# A nanobody against a Streptomyces STAS domain-containing protein

Target sequence: MQMEQQVTVLQDKDGVRVIECAGEFDQDTLPPLKAATTEAAGDPALRRIVLDVSRVTFADSAMLNTLLMLLRSGRLVLAGPIPVQLDRLMEITQCRALFTTADSMEAARNRQQARPPQAALPAR

Starting nanobody: QVQLVESGGGLVQAGGSLRLSCAASGSIFNIYKMGWYRQAPGKQRELVAAIYSGGSTIYADSVKGRFTISRDNAKNTVYLQMNSLKPGDTAVYYCNLKLRRDYYLYDYWGQGTQVTVSS

Predicted complex (target, then binder):
Amino acid sequence: MQMEQQVTVLQDKDGVRVIECAGEFDQDTLPPLKAATTEAAGDPALRRIVLDVSRVTFADSAMLNTLLMLLRSGRLVLAGPIPVQLDRLMEITQCRALFTTADSMEAARNRQQARPPQAALPAR
Amino acid sequence: QVQLVESGGGLVQAGGSLRLSCAASGSIFNIYKMGWYRQAPGKQRELVAAIYSGGSTIYADSVKGRFTISRDNAKNTVYLQMNSLKPGDTAVYYCNLKLRRDYYLYDYWGQGTQVTVSS
Repeated sequence: MQMEQQVTVLQDKDGVRVIECAGEFDQDTLPPLKAATTEAAGDPALRRIVLDVSRVTFADSAMLNTLLMLLRSGRLVLAGPIPVQLDRLMEITQCRALFTTADSMEAARNRQQARPPQAALPAR
Repeated sequence: QVQLVESGGGLVQAGGSLRLSCAASGSIFNIYKMGWYRQAPGKQRELVAAIYSGGSTIYADSVKGRFTISRDNAKNTVYLQMNSLKPGDTAVYYCNLKLRRDYYLYDYWGQGTQVTVSS
């Protein structure tokens, strides 16, 4: 069975939407993720958006820009483990500290108290 | 160090079929993606179809159901089967190979092959 689905939106639970990412993310594969994240960021009923990146095998600067746009919602938690390639992309671009992260999708979904994200956007 | 050889373009009547091939040779390692892009005069180059190293595929909406991308891993060759061709498919079709080195992708492009669909 060939996997055609790289973005899966899970059913909301307790005001938390989980979006699962798998595979390669570049300009050609990003449109479904951009649609899902735009819809989630525009839904006032959500208190948290969990983006599970544990199965991402490649991310480029376009993917990182998509993550930074979603970060501005103030409700994003990245669920890991964050893959080494994505982690290093975030490190070399000096944006790793901007993201609230959790070690797993379940940890991100079930956090009882999230630290409020800083209002400041990435440096520049 | 990397060469892409395209073949299979030409002139075809609307409703007809063509099969494009692109063979990659040279220092091929860590293939990320192979695919086809097209450019009609006065328009921006656009994705047609691509196949990733893991086997997943993507298609432009305008070609879904009519075009099929496939790959022969032993030959580092990608194919585009184009069925039910329309005059709007007329363009120069470019083969693209992306190789991954560490955190970067390196692009290699073919010379392009003309596909002309007459009405």

The site on this STAS domain-containing protein includes an acidic loop (Glu24, Asp26, Asp28), neighbouring Thr29, Phe58 on another loop, and a helix bearing Arg88. The binder meets it with its three binding loops, CDR1 to CDR3, and some framework residues. Numbering is sequential along each chain and follows no antibody scheme.

All structures and binding outcomes here are computed predictions, not measurements. Each step mutates the best design so far, and only improvements are carried forward.

## Around the target's acidic loop

Problem: Binder Tyr32 lies against target Glu24, Asp26 and Phe58 and hydrogen-bonds to Asp26, while binder Ile58 rests on target Asp28 and Thr29. What follows from mutating Tyr32 to Ile and Ile58 to Val?

Solution: Predicted binding is impaired. The pose shifts, with Ile32 keeping only target Phe58 and Val58 only Asp28. Either smaller side chain could be responsible.

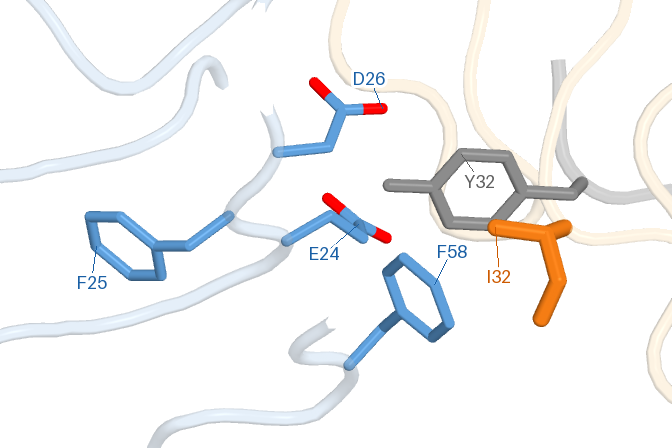
Binder Tyr32 to Ile beside target Glu24, Asp26 and Phe58, with the old side chain gray, the new one orange and target residues blue. These views use one predicted model apiece and draw its polar contacts as dashes; only those that persist from model to model count as bonds in the text.

Problem: How does mutating binder Ile58 to His, over target Asp28 and Thr29, compare with the best design so far?

Solution: It is predicted to underperform. No reliable pose emerges; perhaps a polar ring fits less well than an aliphatic side chain.

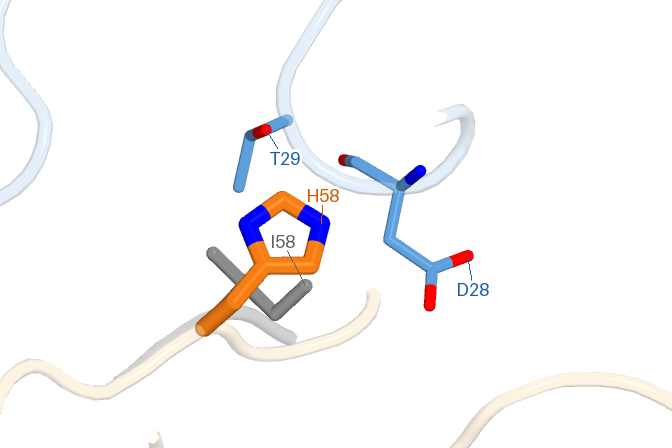
Binder Ile58 to His beside target Asp28 and Thr29.

Problem: Binder Ile58 contacts target Asp28 and Thr29, and binder Tyr103 leans on target Arg88. Is Ile58 to Tyr with Tyr103 to Phe beneficial?

Solution: No, it is predicted to be detrimental. Tyr58 only grazes Asp28, Phe103 meets target Leu89 and Ile92, and binder Asp102 gains a salt bridge to Arg88. Poorer packing on the loop may outweigh these gains.

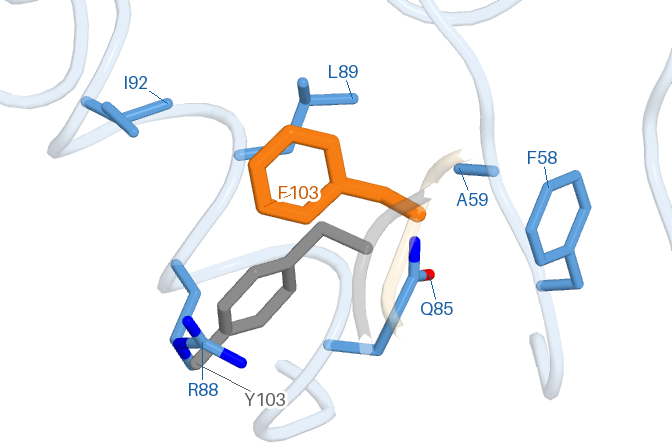
Binder Tyr103 to Phe beside target Arg88, Leu89 and Ile92.

Problem: Binder Tyr52 covers target Glu24, Asp26 and Thr29, hydrogen-bonding to Asp26. Is binding impaired by Tyr52 to Arg?

Solution: Yes, severely in the prediction, and the pose is uncertain. A positive charge apparently cannot replace the ring and its hydroxyl, even beside acidic residues.

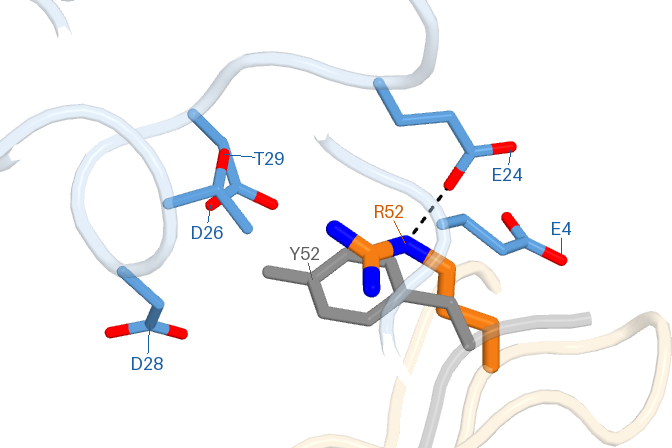
Binder Tyr52 to Arg beside target Glu24, Asp26 and Thr29.

Problem: Binder Ser56 just brushes target Met3 and Glu24. What is the outcome of Ser56 to Asn?

Solution: Predicted binding is essentially unchanged, so serine stays. Asn56 hydrogen-bonds to target Gln6, which may merely replace a bond to water.

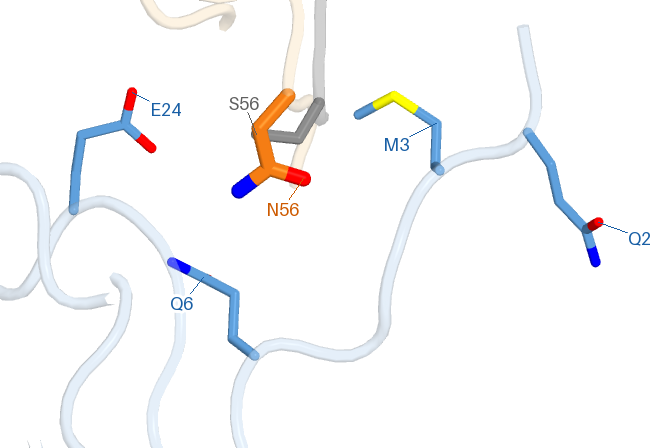
Binder Ser56 to Asn beside target Met3, Gln6 and Glu24.

Problem: Binder Tyr32 spans target Glu24, Asp26 and Phe58, and binder Ser56 skims target Met3 and Glu24. How does Tyr32 to Lys with Ser56 to Asn compare?

Solution: It is predicted to underperform by a wide margin, with no dependable pose. Since Asn56 alone is tolerated, replacing the tyrosine is the likely cause.

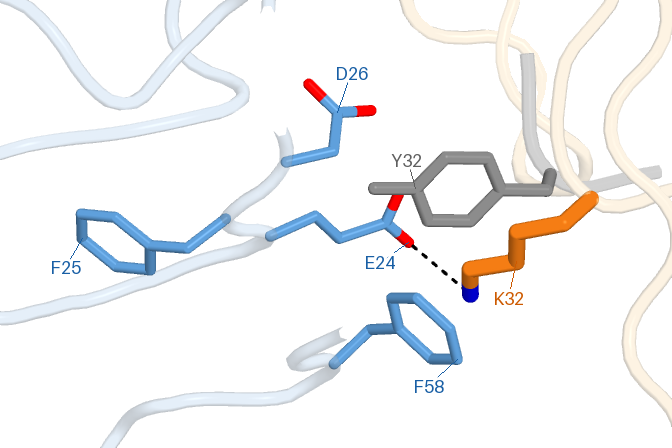
Binder Tyr32 to Lys beside target Glu24, Asp26 and Phe58.

## Around target Phe58 and Asp26

Problem: Binder Leu105, in CDR3, sits against target Phe58. Can Leu105 to Phe be regarded as beneficial?

Solution: No, it is detrimental to predicted binding. Phe105 meets the same partner, so the contacts do not explain the loss.

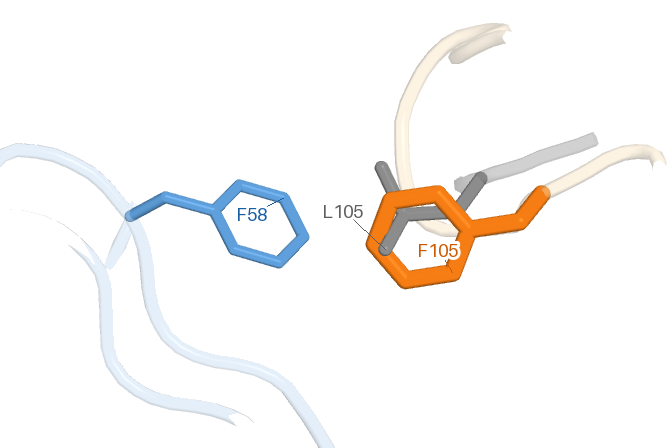
Binder Leu105 to Phe beside target Phe58.

Problem: Binder Tyr32 contacts target Glu24, Asp26 and Phe58, while binder Gly54 hardly reaches Glu24. Do Tyr32 to Arg and Gly54 to His impair binding?

Solution: Yes, predicted binding falls sharply. The binder cannot be placed with confidence, and this step alone cannot separate the two mutations.

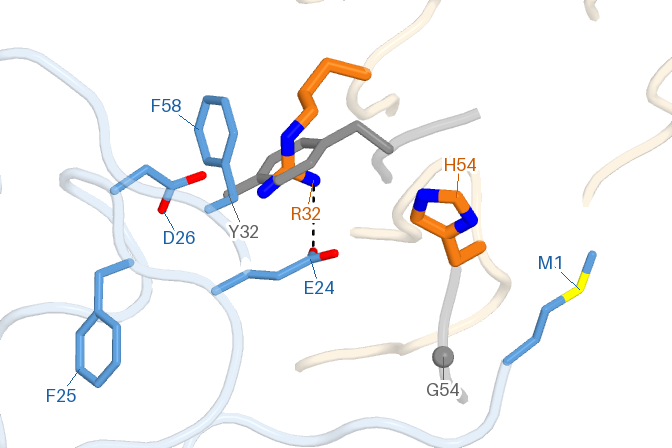
Binder Tyr32 to Arg and Gly54 to His beside target Glu24, Asp26 and Phe58.

Problem: What happens with binder Tyr32 to Arg alone, replacing the ring that meets target Glu24, Asp26 and Phe58?

Solution: Predicted binding is greatly impaired, again without a clear pose, so the loss does not require His54. Tyrosine's packing and hydrogen bond seem to matter more than complementary charge.

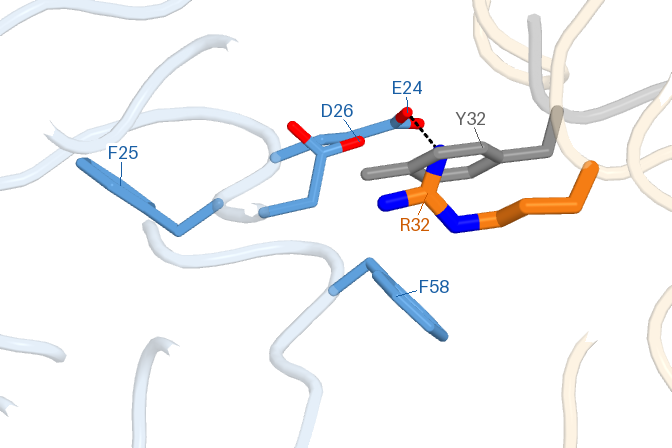
Binder Tyr32 to Arg beside target Glu24, Asp26 and Phe58.

Problem: Binder Lys98, in CDR3, makes no lasting target contact. How does Lys98 to Arg fare against the best design so far?

Solution: It is expected to bind less well, although Arg98 forms a salt bridge with target Asp26. It may compete with binder Tyr32, Lys33 and Tyr52, which already engage that aspartate.

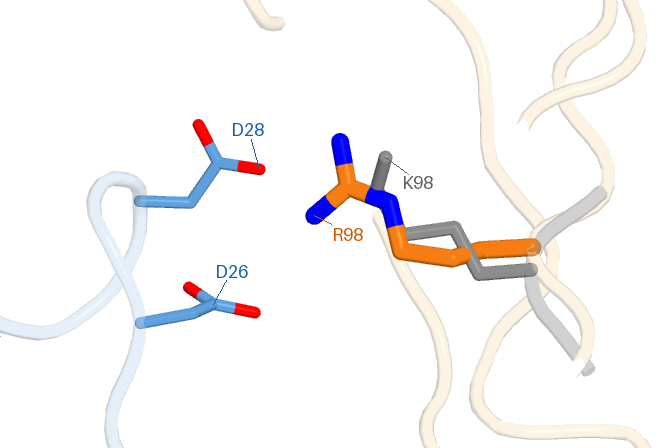
Binder Lys98 to Arg beside target Asp26 and Asp28.

## The binder's CDR2 and CDR1

Problem: Binder Ser53 has no consistent target partner, whereas binder Ile58 lies on target Asp28 and Thr29. Is Ser53 to Ala with Ile58 to Pro beneficial?

Solution: No, the pair is predicted to be inconsequential and is dropped. Ala53 grazes target Glu24, and Pro58 only lightly touches Asp28 and Thr29. A new hydrogen bond from the backbone of binder Gly54 to Glu24 may offset the lost packing.

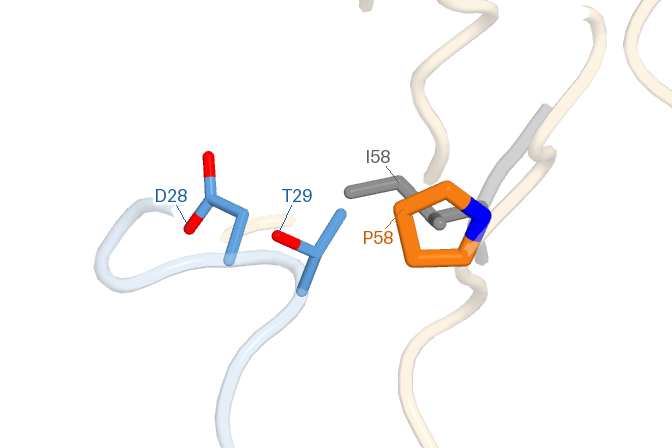
Binder Ile58 to Pro beside target Asp28 and Thr29.

Problem: Is binding impaired by binder Ile58 to Tyr alone, at the contact with target Asp28 and Thr29?

Solution: Yes, modelled binding is far weaker, with no trustworthy pose. The ring is probably too bulky here. The milder loss when Phe103 accompanies it suggests that Phe103 partly compensates.

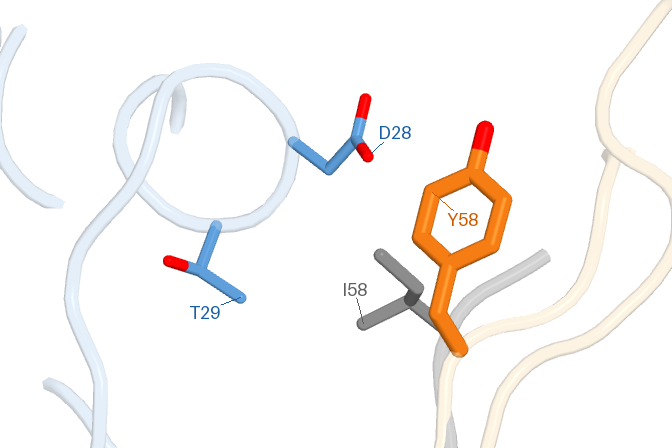
Binder Ile58 to Tyr beside target Asp28 and Thr29.

Problem: Binder Tyr32 bonds to target Asp26 and contacts Glu24 and Phe58; binder Ser56 brushes target Met3 and Glu24. What results from Tyr32 to Trp with Ser56 to Thr?

Solution: Predicted binding is heavily impaired, and the pose is unresolved. Tryptophan is larger and lacks the hydroxyl, so being aromatic may not suffice, though Thr56 could contribute.

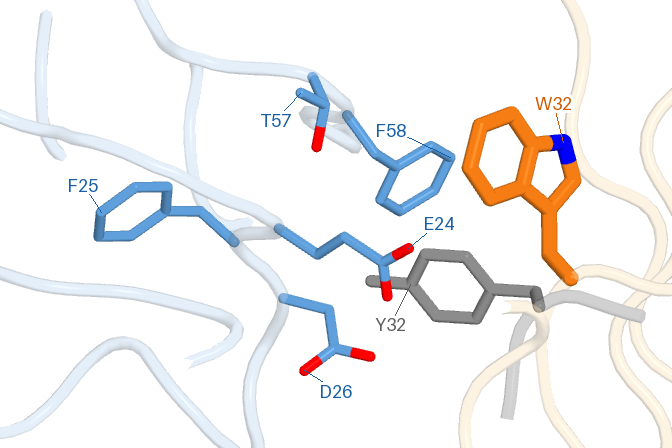
Binder Tyr32 to Trp beside target Glu24, Asp26 and Phe58.

## CDR3 and the edges of the site

Problem: Binder Tyr103 rests against Arg88 on the target's helix. How does Tyr103 to Gln compare with the best design so far?

Solution: It is predicted to outperform it and is carried forward. Gln103 keeps the Arg88 contact, reaches target Ile92 and hydrogen-bonds to target Gln85. A flexible side chain with an amide tip plausibly suits this partly polar, partly hydrophobic surface.

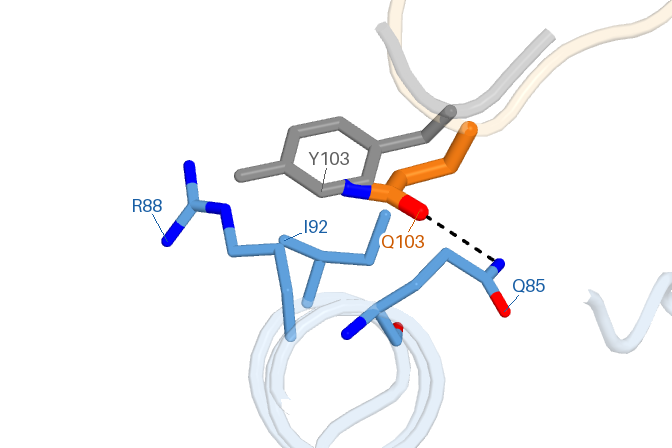
Binder Tyr103 to Gln beside target Gln85, Arg88 and Ile92.

Problem: Binder Ile58 contacts target Asp28 and Thr29, and binder Gln103 now engages target Gln85, Arg88 and Ile92. Is Ile58 to Ser with Gln103 to Tyr beneficial?

Solution: No, it is predicted to be highly detrimental, leaving no convincing pose. Restoring tyrosine should only undo the previous gain, so the small, polar serine probably costs packing as well.

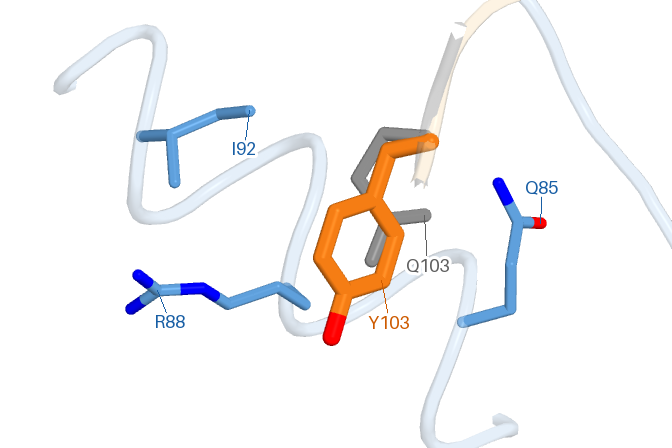
Binder Gln103 to Tyr beside target Gln85, Arg88 and Ile92.

Problem: With binder Gln103 on the target's helix and binder Leu105 on target Phe58, do Gln103 to Tyr and Leu105 to Asn impair binding?

Solution: Yes, computed binding drops steeply, and the binder's placement is unclear. Beyond the reversion, polar asparagine is likely a poor partner for the phenyl ring.

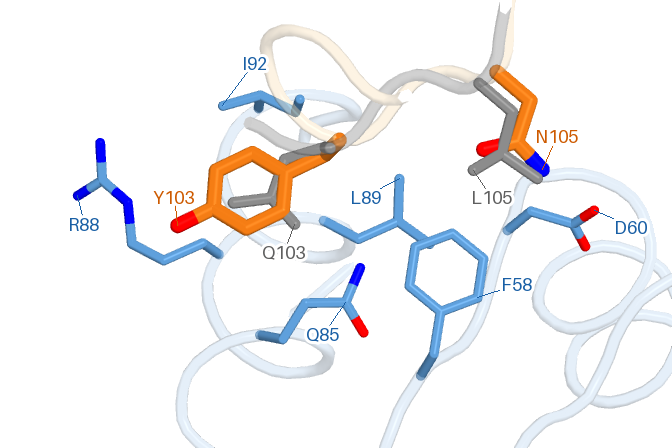
Binder Gln103 to Tyr and Leu105 to Asn beside target Phe58, Gln85, Arg88 and Ile92.

Problem: Binder Thr57, in CDR2, only grazes target Gln2, and binder Tyr106, in CDR3, has no stable target contact. What is the outcome of Thr57 to Tyr with Tyr106 to Asp?

Solution: Predicted binding improves, and both mutations are kept. Tyr57 settles against Gln2, while Asp106 still lacks a steady target partner. The ring's longer reach may help, but neither mutation is tested alone.

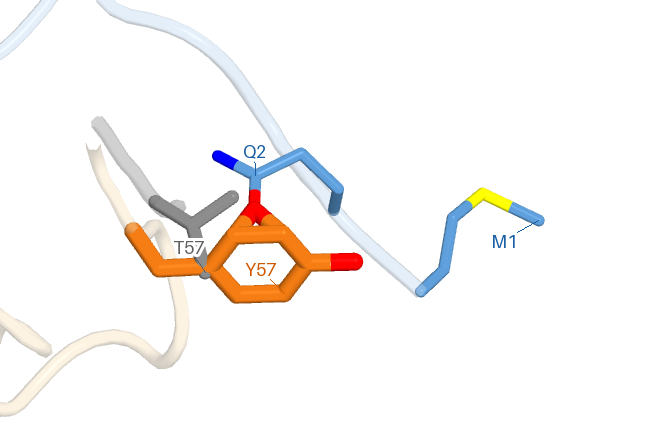
Binder Thr57 to Tyr beside target Met1 and Gln2.

## The whole interface

The best design overall carries Thr57 to Tyr, Tyr103 to Gln and Tyr106 to Asp: QVQLVESGGGLVQAGGSLRLSCAASGSIFNIYKMGWYRQAPGKQRELVAAIYSGGSYIYADSVKGRFTISRDNAKNTVYLQMNSLKPGDTAVYYCNLKLRRDQYLDDYWGQGTQVTVSS

It is predicted to bind far better than the starting nanobody, with moderate confidence in the modelled interface.

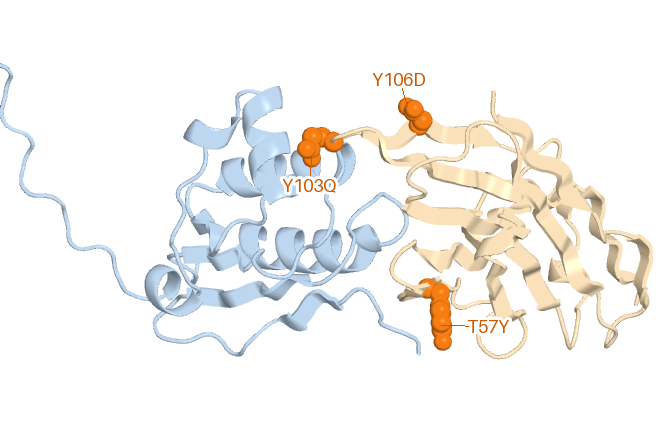
The final complex, with the target pale blue, the binder pale orange and the side chains that differ from the start as orange spheres.

The predictions favor keeping binder Tyr32 and Tyr52, whose rings cover the acidic loop and which both hydrogen-bond to target Asp26. Binder Lys33 forms salt bridges with target Asp26 and Asp28, and framework Tyr37 and Leu47 also meet Asp28, though these three are never varied.

Elsewhere on the binder, they favor aliphatic Ile58 against target Thr29, Leu105 against target Phe58, and flexible, polar Gln103 against the helix. Tyr57 and Asp106 are favored as a pair, and position 56 accepts serine or asparagine.

They disfavor trading Tyr32 or Tyr52 for positive charges, placing aromatic rings or probably serine at binder position 58, replacing Leu105 with an aromatic or probably a polar residue, and introducing arginine at 98. Even on this acidic site, side chains that fit closely appear to count for more than added charge.